Predicted effects of side-chain edits on a minibinder for a Lactobacillus protein

The target, a carboxymuconolactone decarboxylase family protein: MSIKDEAQAAHANLLAKTDPEALERINHFAFDELQNDVDLPDRTKMLSTLAYLLGCQGLDEYKIMLPVALDNSVSPVGAKEVLYQAPDYLGLSRVLPFFKATNDILTARGIKLPLAG

The starting binder, of 72 residues: MRRYDFDDEEDFEYLEEKLEQVREGLEQGNEREVIRALIAVMIILAMAPNGDGTIVREVLERLQEVIDRARR

In silico complex, binder last:
Amino acid sequence: MSIKDEAQAAHANLLAKTDPEALERINHFAFDELQNDVDLPDRTKMLSTLAYLLGCQGLDEYKIMLPVALDNSVSPVGAKEVLYQAPDYLGLSRVLPFFKATNDILTARGIKLPLAG
Amino acid sequence: MRRYDFDDEEDFEYLEEKLEQVREGLEQGNEREVIRALIAVMIILAMAPNGDGTIVREVLERLQEVIDRARR
């Protein structure tokens, strides 16, 4: 299953029962543009997606997409770099929930904190 | 908290500065610089009060133009 297919599956779980028509439009619109129209490595595009979700404060979507990113070439250190850069733009209070969500997901995956990097 | 308005010349220039850093990182083979600059681009784009779907597409098209210029 490609990264695009994994992301689409994750979004399907979110909306498939409540808003199936909206789900079809979302799958074509927001995610496809970055993945299909920008010629960069998958890891870089996944980090860009996480950064975008921080910028728009999409915490629920971030929690869905971070496991996808970790399964597709994004390291725990790489994901943390997004969080370390974000307070310069958003202020720490808006980033703190994303730190918690990231730490919870990393811990659930058996990764020890703090990271060695 | 900073607000970004792409109709504001200074905010547009700041976004363009980050896009130029993506180009420079690509030319130098500096993946860390590319990723750091791109994180800034995406956060700024997501924060913009006038950032609708059209603006996202335009910035991604601009990003691909920058990538094309960086490739020899």

The site was a largely helical surface, with a mostly nonpolar stretch around target Ala51, Tyr52, Val82, Ala86, Tyr89 and Leu90, and charges at Arg43 and Glu81. Binder helix 2 lay along this surface, while helix 3 reached the target loop from Val38 to Pro41. All structures and binding effects described here were computed, not measured.

Each mutant was compared with the parent sequence, the best design up to that point. Residues belong to the binder unless marked as the target's.

1. Swapping Arg36 to His and Gln64 to Val was predicted to leave a weaker binder. In helix 2, His36 kept a backbone hydrogen bond to target Gln85 but lost the salt bridge to target Glu81. In helix 3, Val64 touched target Val38 but could not replace glutamine's hydrogen bond to the target Asp39 backbone. Either polar loss could have mattered.

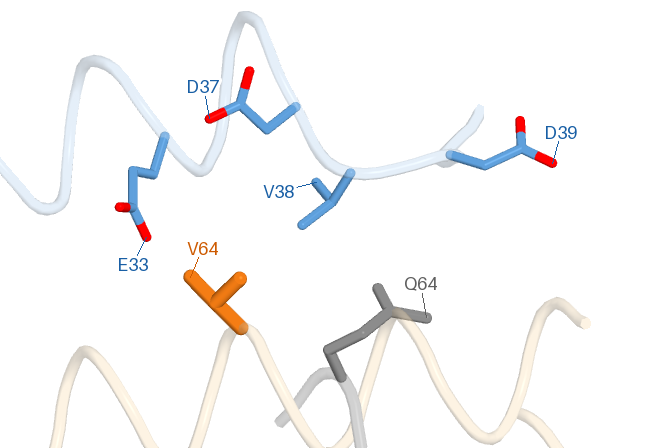
Gln64 to Val near target Val38 and Asp39, with the old side chain gray, the new one orange and target residues blue. The close-ups each come from a single predicted structure, whose polar contacts are dashed; a bond that most other predictions lack is treated as absent in the text.

2. For Met42 to Ile with Gln64 to Leu, the prediction was a large loss in affinity. Ile42 met the same target residues as methionine (Ser48, Ala51 and Tyr52), but nearby Leu45 lost target Tyr52, and Leu64 gave up the loop hydrogen bond. A stiffer, branched residue at 42 may have fitted poorly, though its effect was not isolated.

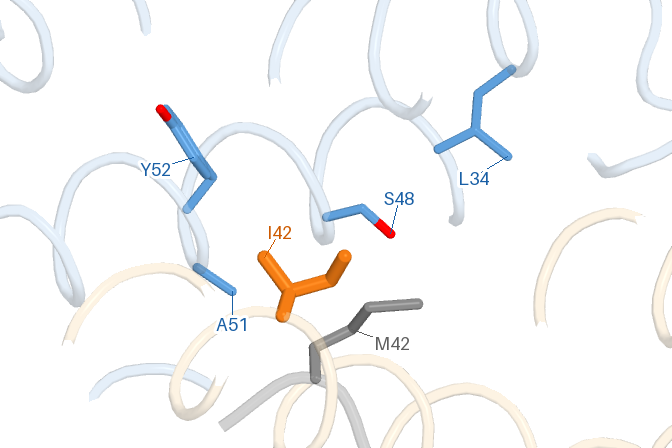
Met42 to Ile beside target Ser48, Ala51 and Tyr52.

3. The mutant with Arg36 to Lys, Leu63 to Ala and Arg71 to Met lost much of its predicted affinity and could not be placed reliably on the target. Lysine kept the charge at 36, but alanine shortened a side chain that had met target Val38, and methionine could not form Arg71's salt bridge to target Asp39. Helix 3 may have lost its hold on the loop.

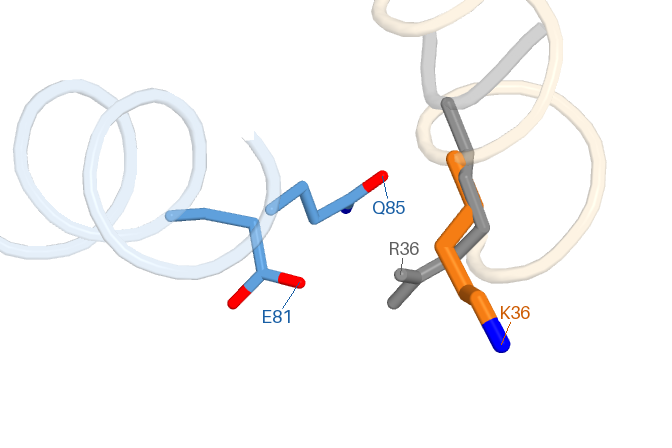
Arg36 to Lys near target Glu81 and Gln85.

4. Introducing Leu38 to Ser and Ile39 to Trp gave a steep decline in computed binding, with no dependable model of the complex. Leu38 had rested against target Ser48, and Ile39 among target Ala51, Val82 and Gln85. Serine offered less nonpolar surface, while tryptophan was probably too large for the space.

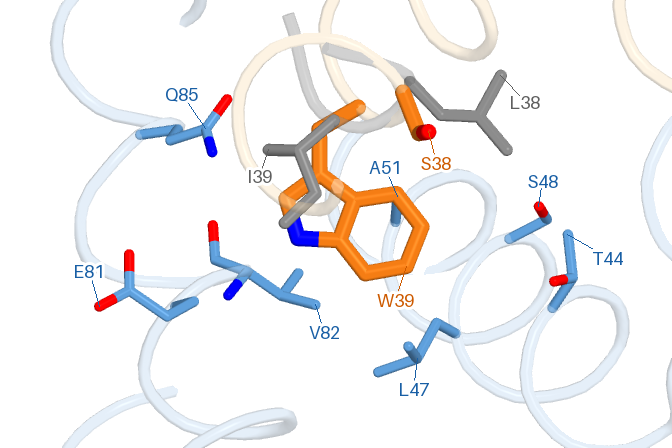
Leu38 to Ser and Ile39 to Trp, facing target Ser48, Ala51, Val82 and Gln85.

5. The mutant with Glu31 to Asp and Gln64 to Met showed reduced binding in the model. Asp31, one carbon shorter, no longer formed the salt bridge to target Arg43. Met64 touched target Val38 but lacked the loop hydrogen bond, like the earlier nonpolar replacements there. The parent sequence remained the starting design.

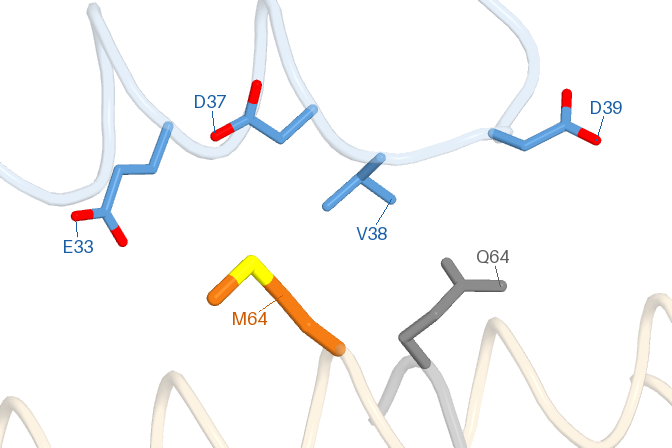
Gln64 to Met beside target Val38 and Asp39.

6. Changing Met47 to Leu and Glu61 to Arg helped predicted binding. Leu47, in helix 2, kept target Leu90 but lost target Gly55 and Tyr89, and neither residue at 61 touched the target steadily. Tyr14 in helix 1 gained a hydrogen bond to target Tyr89, but had also done so in mutants 1, 2 and 5. The contacts thus did not explain the gain. This mutant became the parent sequence.

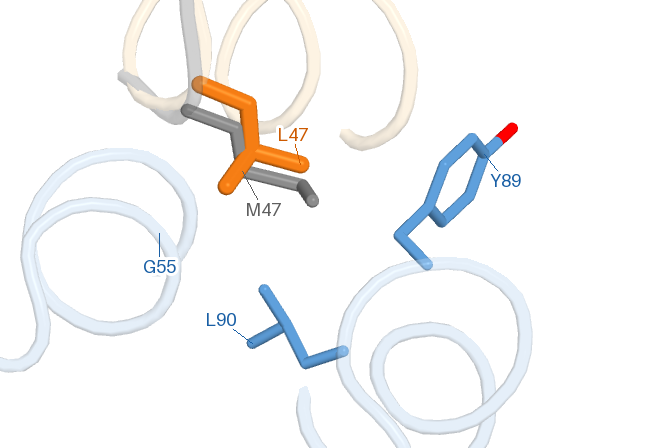
Met47 to Leu near target Gly55, Tyr89 and Leu90.

7. Swapping Ile43 to Lys, Leu63 to Met and Arg71 to His was expected to leave a far weaker binder, and its position on the target was uncertain. Ile43 had sat among target Ala51, Ala86, Tyr89 and Leu90, where a lysine charge would probably be costly to bury. The other edits altered contacts with target Val38 and Asp39 and may have contributed.

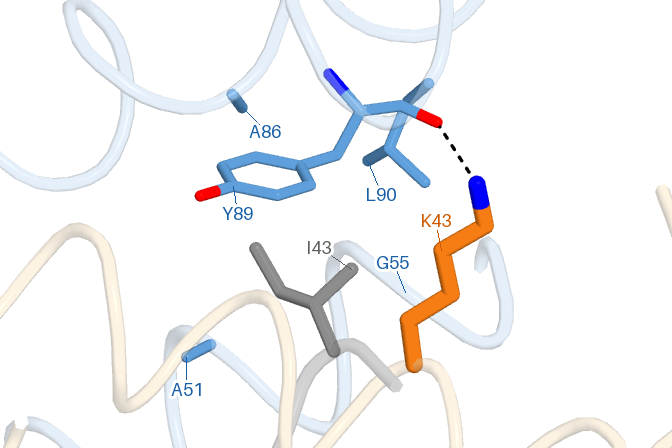
Ile43 to Lys among target Ala51, Ala86, Tyr89 and Leu90.

8. For Ile39 to Thr, Ile43 to Leu and Val56 to Ile, the prediction was a gain in affinity. The smaller Thr39 kept all of isoleucine's partners. Leu43 retained target Ala86 and Tyr89, exchanging target Ala51 and Leu90 for Leu54, and Ile56 in helix 3 stayed against target Tyr52. Arg32 and Ile35 newly reached target Glu81, and Ile35 also met target Gly78, suggesting that this end of helix 2 had settled closer. All three edits entered the parent sequence.

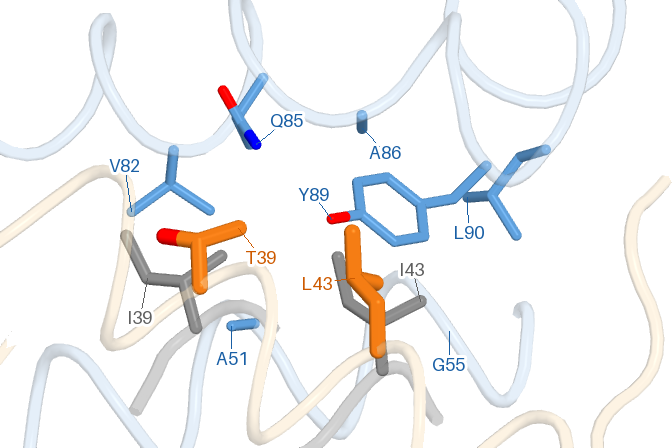
Ile39 to Thr and Ile43 to Leu, facing target Ala51, Val82, Ala86 and Tyr89.

9. The mutant with Arg36 to Glu and Leu60 to Ile lost predicted affinity heavily. Arg36 had by then only grazed target Glu81 and Gln85. Glu36 lay against the latter, and Ile60 added target Glu33 and Leu34 to its contact with target Val38. Lost contacts did not account for the result, although an added negative charge near target Glu81 may have been unfavorable.

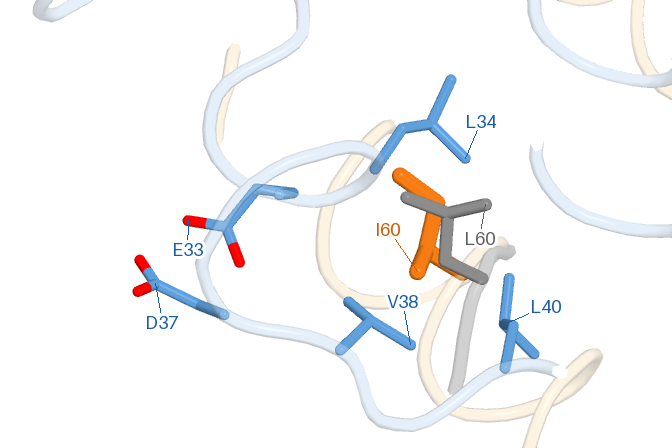
Leu60 to Ile near target Glu33, Leu34 and Val38.

10. Introducing Tyr14 to Met and Leu47 to Ala gave a decline in modelled binding. Tyr14 had hydrogen-bonded to target Tyr89, and in this parent sequence Leu47 touched target Tyr89 and Leu90. Neither replacement made steady contact, presumably because methionine lacked the hydroxyl and alanine lacked the reach.

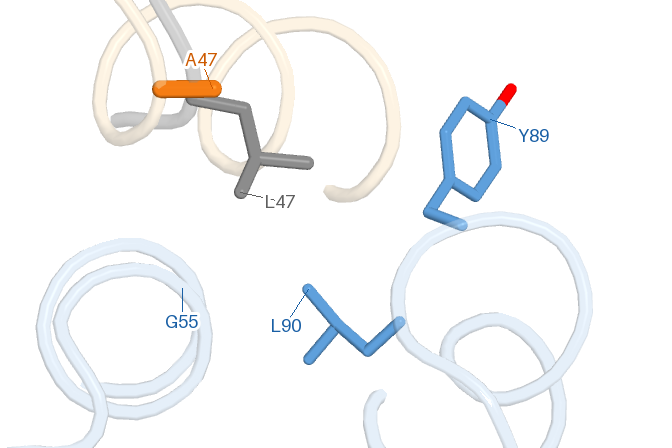
Leu47 to Ala opposite target Tyr89 and Leu90.

11. The mutant with Ile35 to Leu, Leu43 to Lys and Ile44 to Asn showed greatly reduced predicted binding and no well-defined placement. Ile35 had met target Leu47, Gly78 and Glu81, whereas Ile44 had only brushed target Tyr89. As in mutant 7, lysine at 43 faced nonpolar surroundings, making it a likely cause, though it was never tested alone.

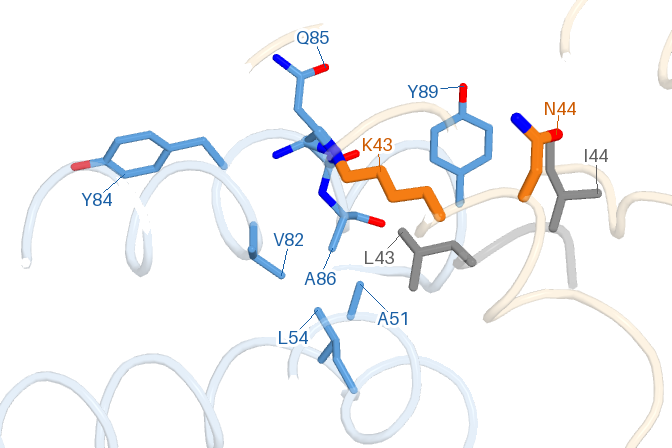
Leu43 to Lys and Ile44 to Asn near target Leu54, Ala86 and Tyr89.

12. Changing Ile35 to Glu and Leu47 to Tyr badly hurt computed binding. Glu35 formed a salt bridge with target Arg43 and kept target Leu47, but lost target Gly78 and Glu81. Tyr47 kept target Leu90 and traded target Tyr89 for Arg94. The new salt bridge apparently did not offset the altered packing or the cost of an acid beside a nonpolar surface.

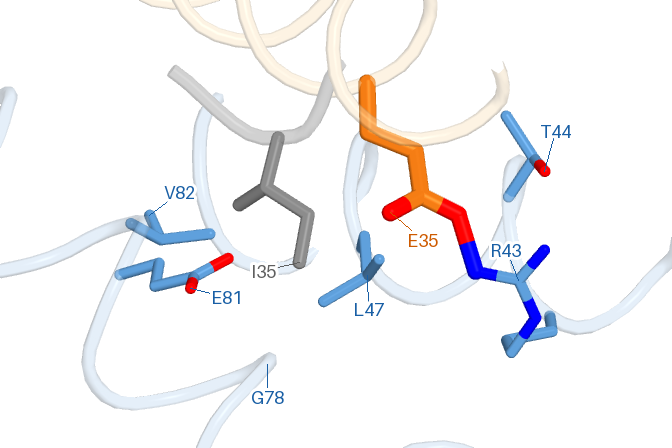
Ile35 to Glu near target Arg43, Leu47, Gly78 and Glu81.

13. Swapping Thr39 to Tyr and Arg71 to Leu was predicted to leave a much weaker binder, with no trustworthy bound structure. Arg71 had been making only marginal contact with target Pro41, while Thr39 was set among target Ala51, Val82 and Gln85. Crowding by an aromatic ring, as in mutant 4, seemed the likelier explanation.

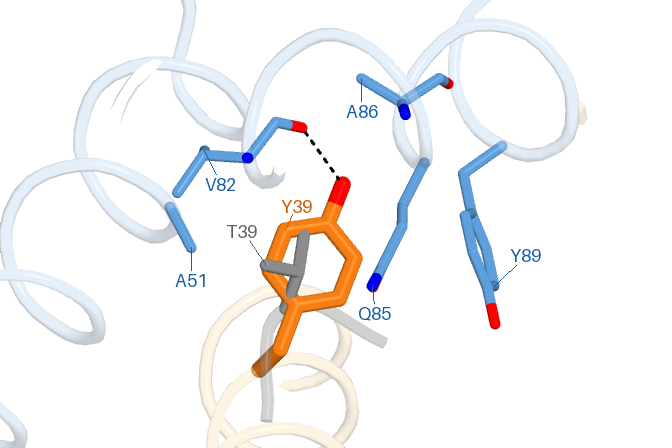
Thr39 to Tyr among target Ala51, Val82 and Gln85.

14. For Glu31 to Tyr, Leu63 to Phe and Ile67 to Lys, the prediction was a large loss in affinity, and the binding geometry was unresolved. Tyrosine removed the charge that had paired with target Arg43. In helix 3, phenylalanine added bulk where Leu63 had met target Leu40, and lysine added charge where Ile67 had met target Thr44. Their effects could not be separated.

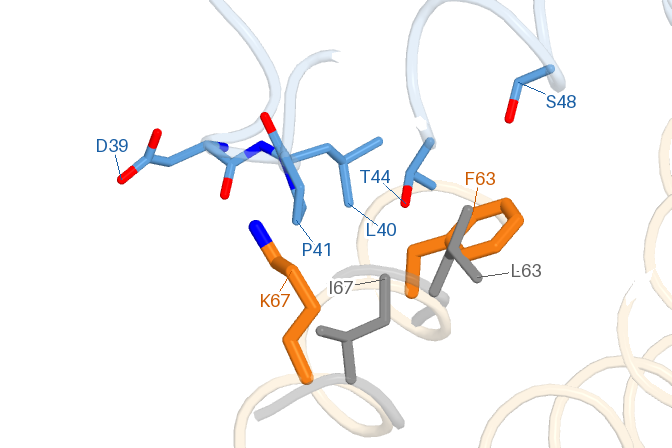
Leu63 to Phe and Ile67 to Lys near target Leu40 and Thr44, with the mutant laid onto the parent sequence's pose.

15. The mutant with Tyr4 to Met and Thr39 to Leu lost a great deal of predicted affinity. Met4, in the N-terminal loop, dropped tyrosine's contact with target Tyr89. Leu39 reached target Ala86 and Tyr89 but left target Val82, and Ile35 lost target Gly78. The larger residue at 39 may have disturbed the seating of helix 2.

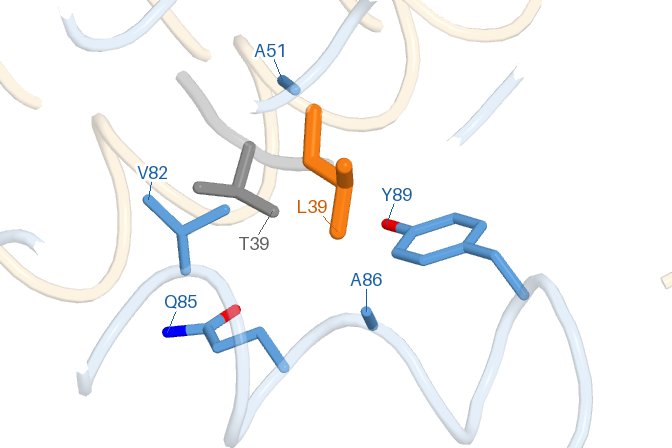
Thr39 to Leu near target Val82, Ala86 and Tyr89.

16. Introducing Tyr14 to Thr and Arg32 to Asp gave a sharp decline in expected binding. Thr14 lost the hydrogen bond to target Tyr89. Arg32 had lain against target Glu81, so Asp32 brought two negative charges close together. Repulsion there would agree with mutant 9.

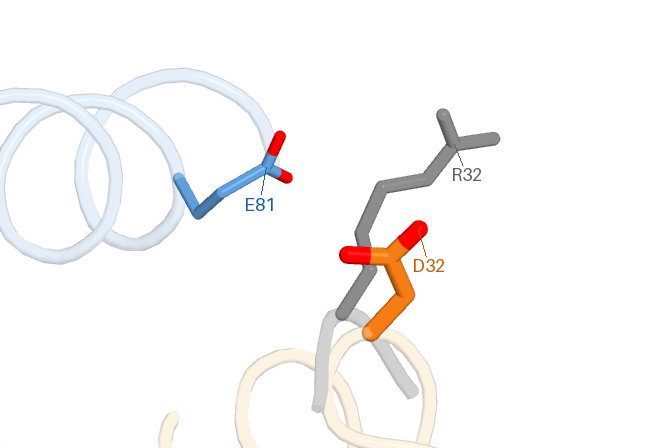
Arg32 to Asp beside target Glu81.

17. The mutant with Tyr14 to Val and Thr39 to Ile showed reduced predicted binding. Val14 made no steady target contact. Ile39 had the same partners as threonine, but the binder shifted, and the contacts that Arg32 and Ile35 had gained in mutant 8 disappeared. This suggested that threonine allowed the closer fit, although the loss of Tyr14 confounded the comparison.

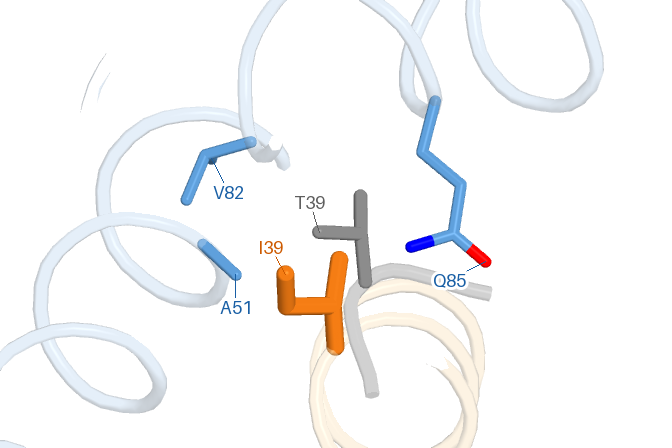
Thr39 to Ile among target Ala51, Val82 and Gln85.

Mutant 8 was the best design overall, with a confidently modelled interface and better predicted binding than the start. It carried Ile39 to Thr, Ile43 to Leu, Met47 to Leu, Val56 to Ile and Glu61 to Arg.

Its sequence was: MRRYDFDDEEDFEYLEEKLEQVREGLEQGNEREVIRALTAVMLILALAPNGDGTIIREVLRRLQEVIDRARR

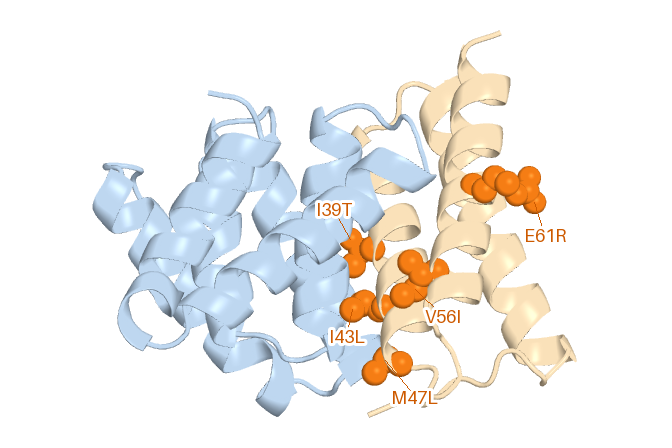
The final complex, with the target pale blue, the binder pale orange and side chains that differ from the start as orange spheres.

Because edits always came in groups, preferences at single positions remained inferences. The predictions favored an interface carried by helix 2, with aliphatic residues at 35, 38, 43 and 47, methionine at 42, and a small threonine at 39 against target Ala51, Val82 and Gln85. They favored tyrosines at 4 and 14 beside target Tyr89, glutamate at 31 to reach target Arg43, and arginines at 32 and 36 near target Glu81. In helix 3, they favored aliphatic residues at 56, 60, 63 and 67, and glutamine at 64 to hydrogen-bond with the target Asp39 backbone. They disfavored aromatic rings or leucine at 39, lysine at 43, alanine or tyrosine at 47, and acidic side chains near target Glu81.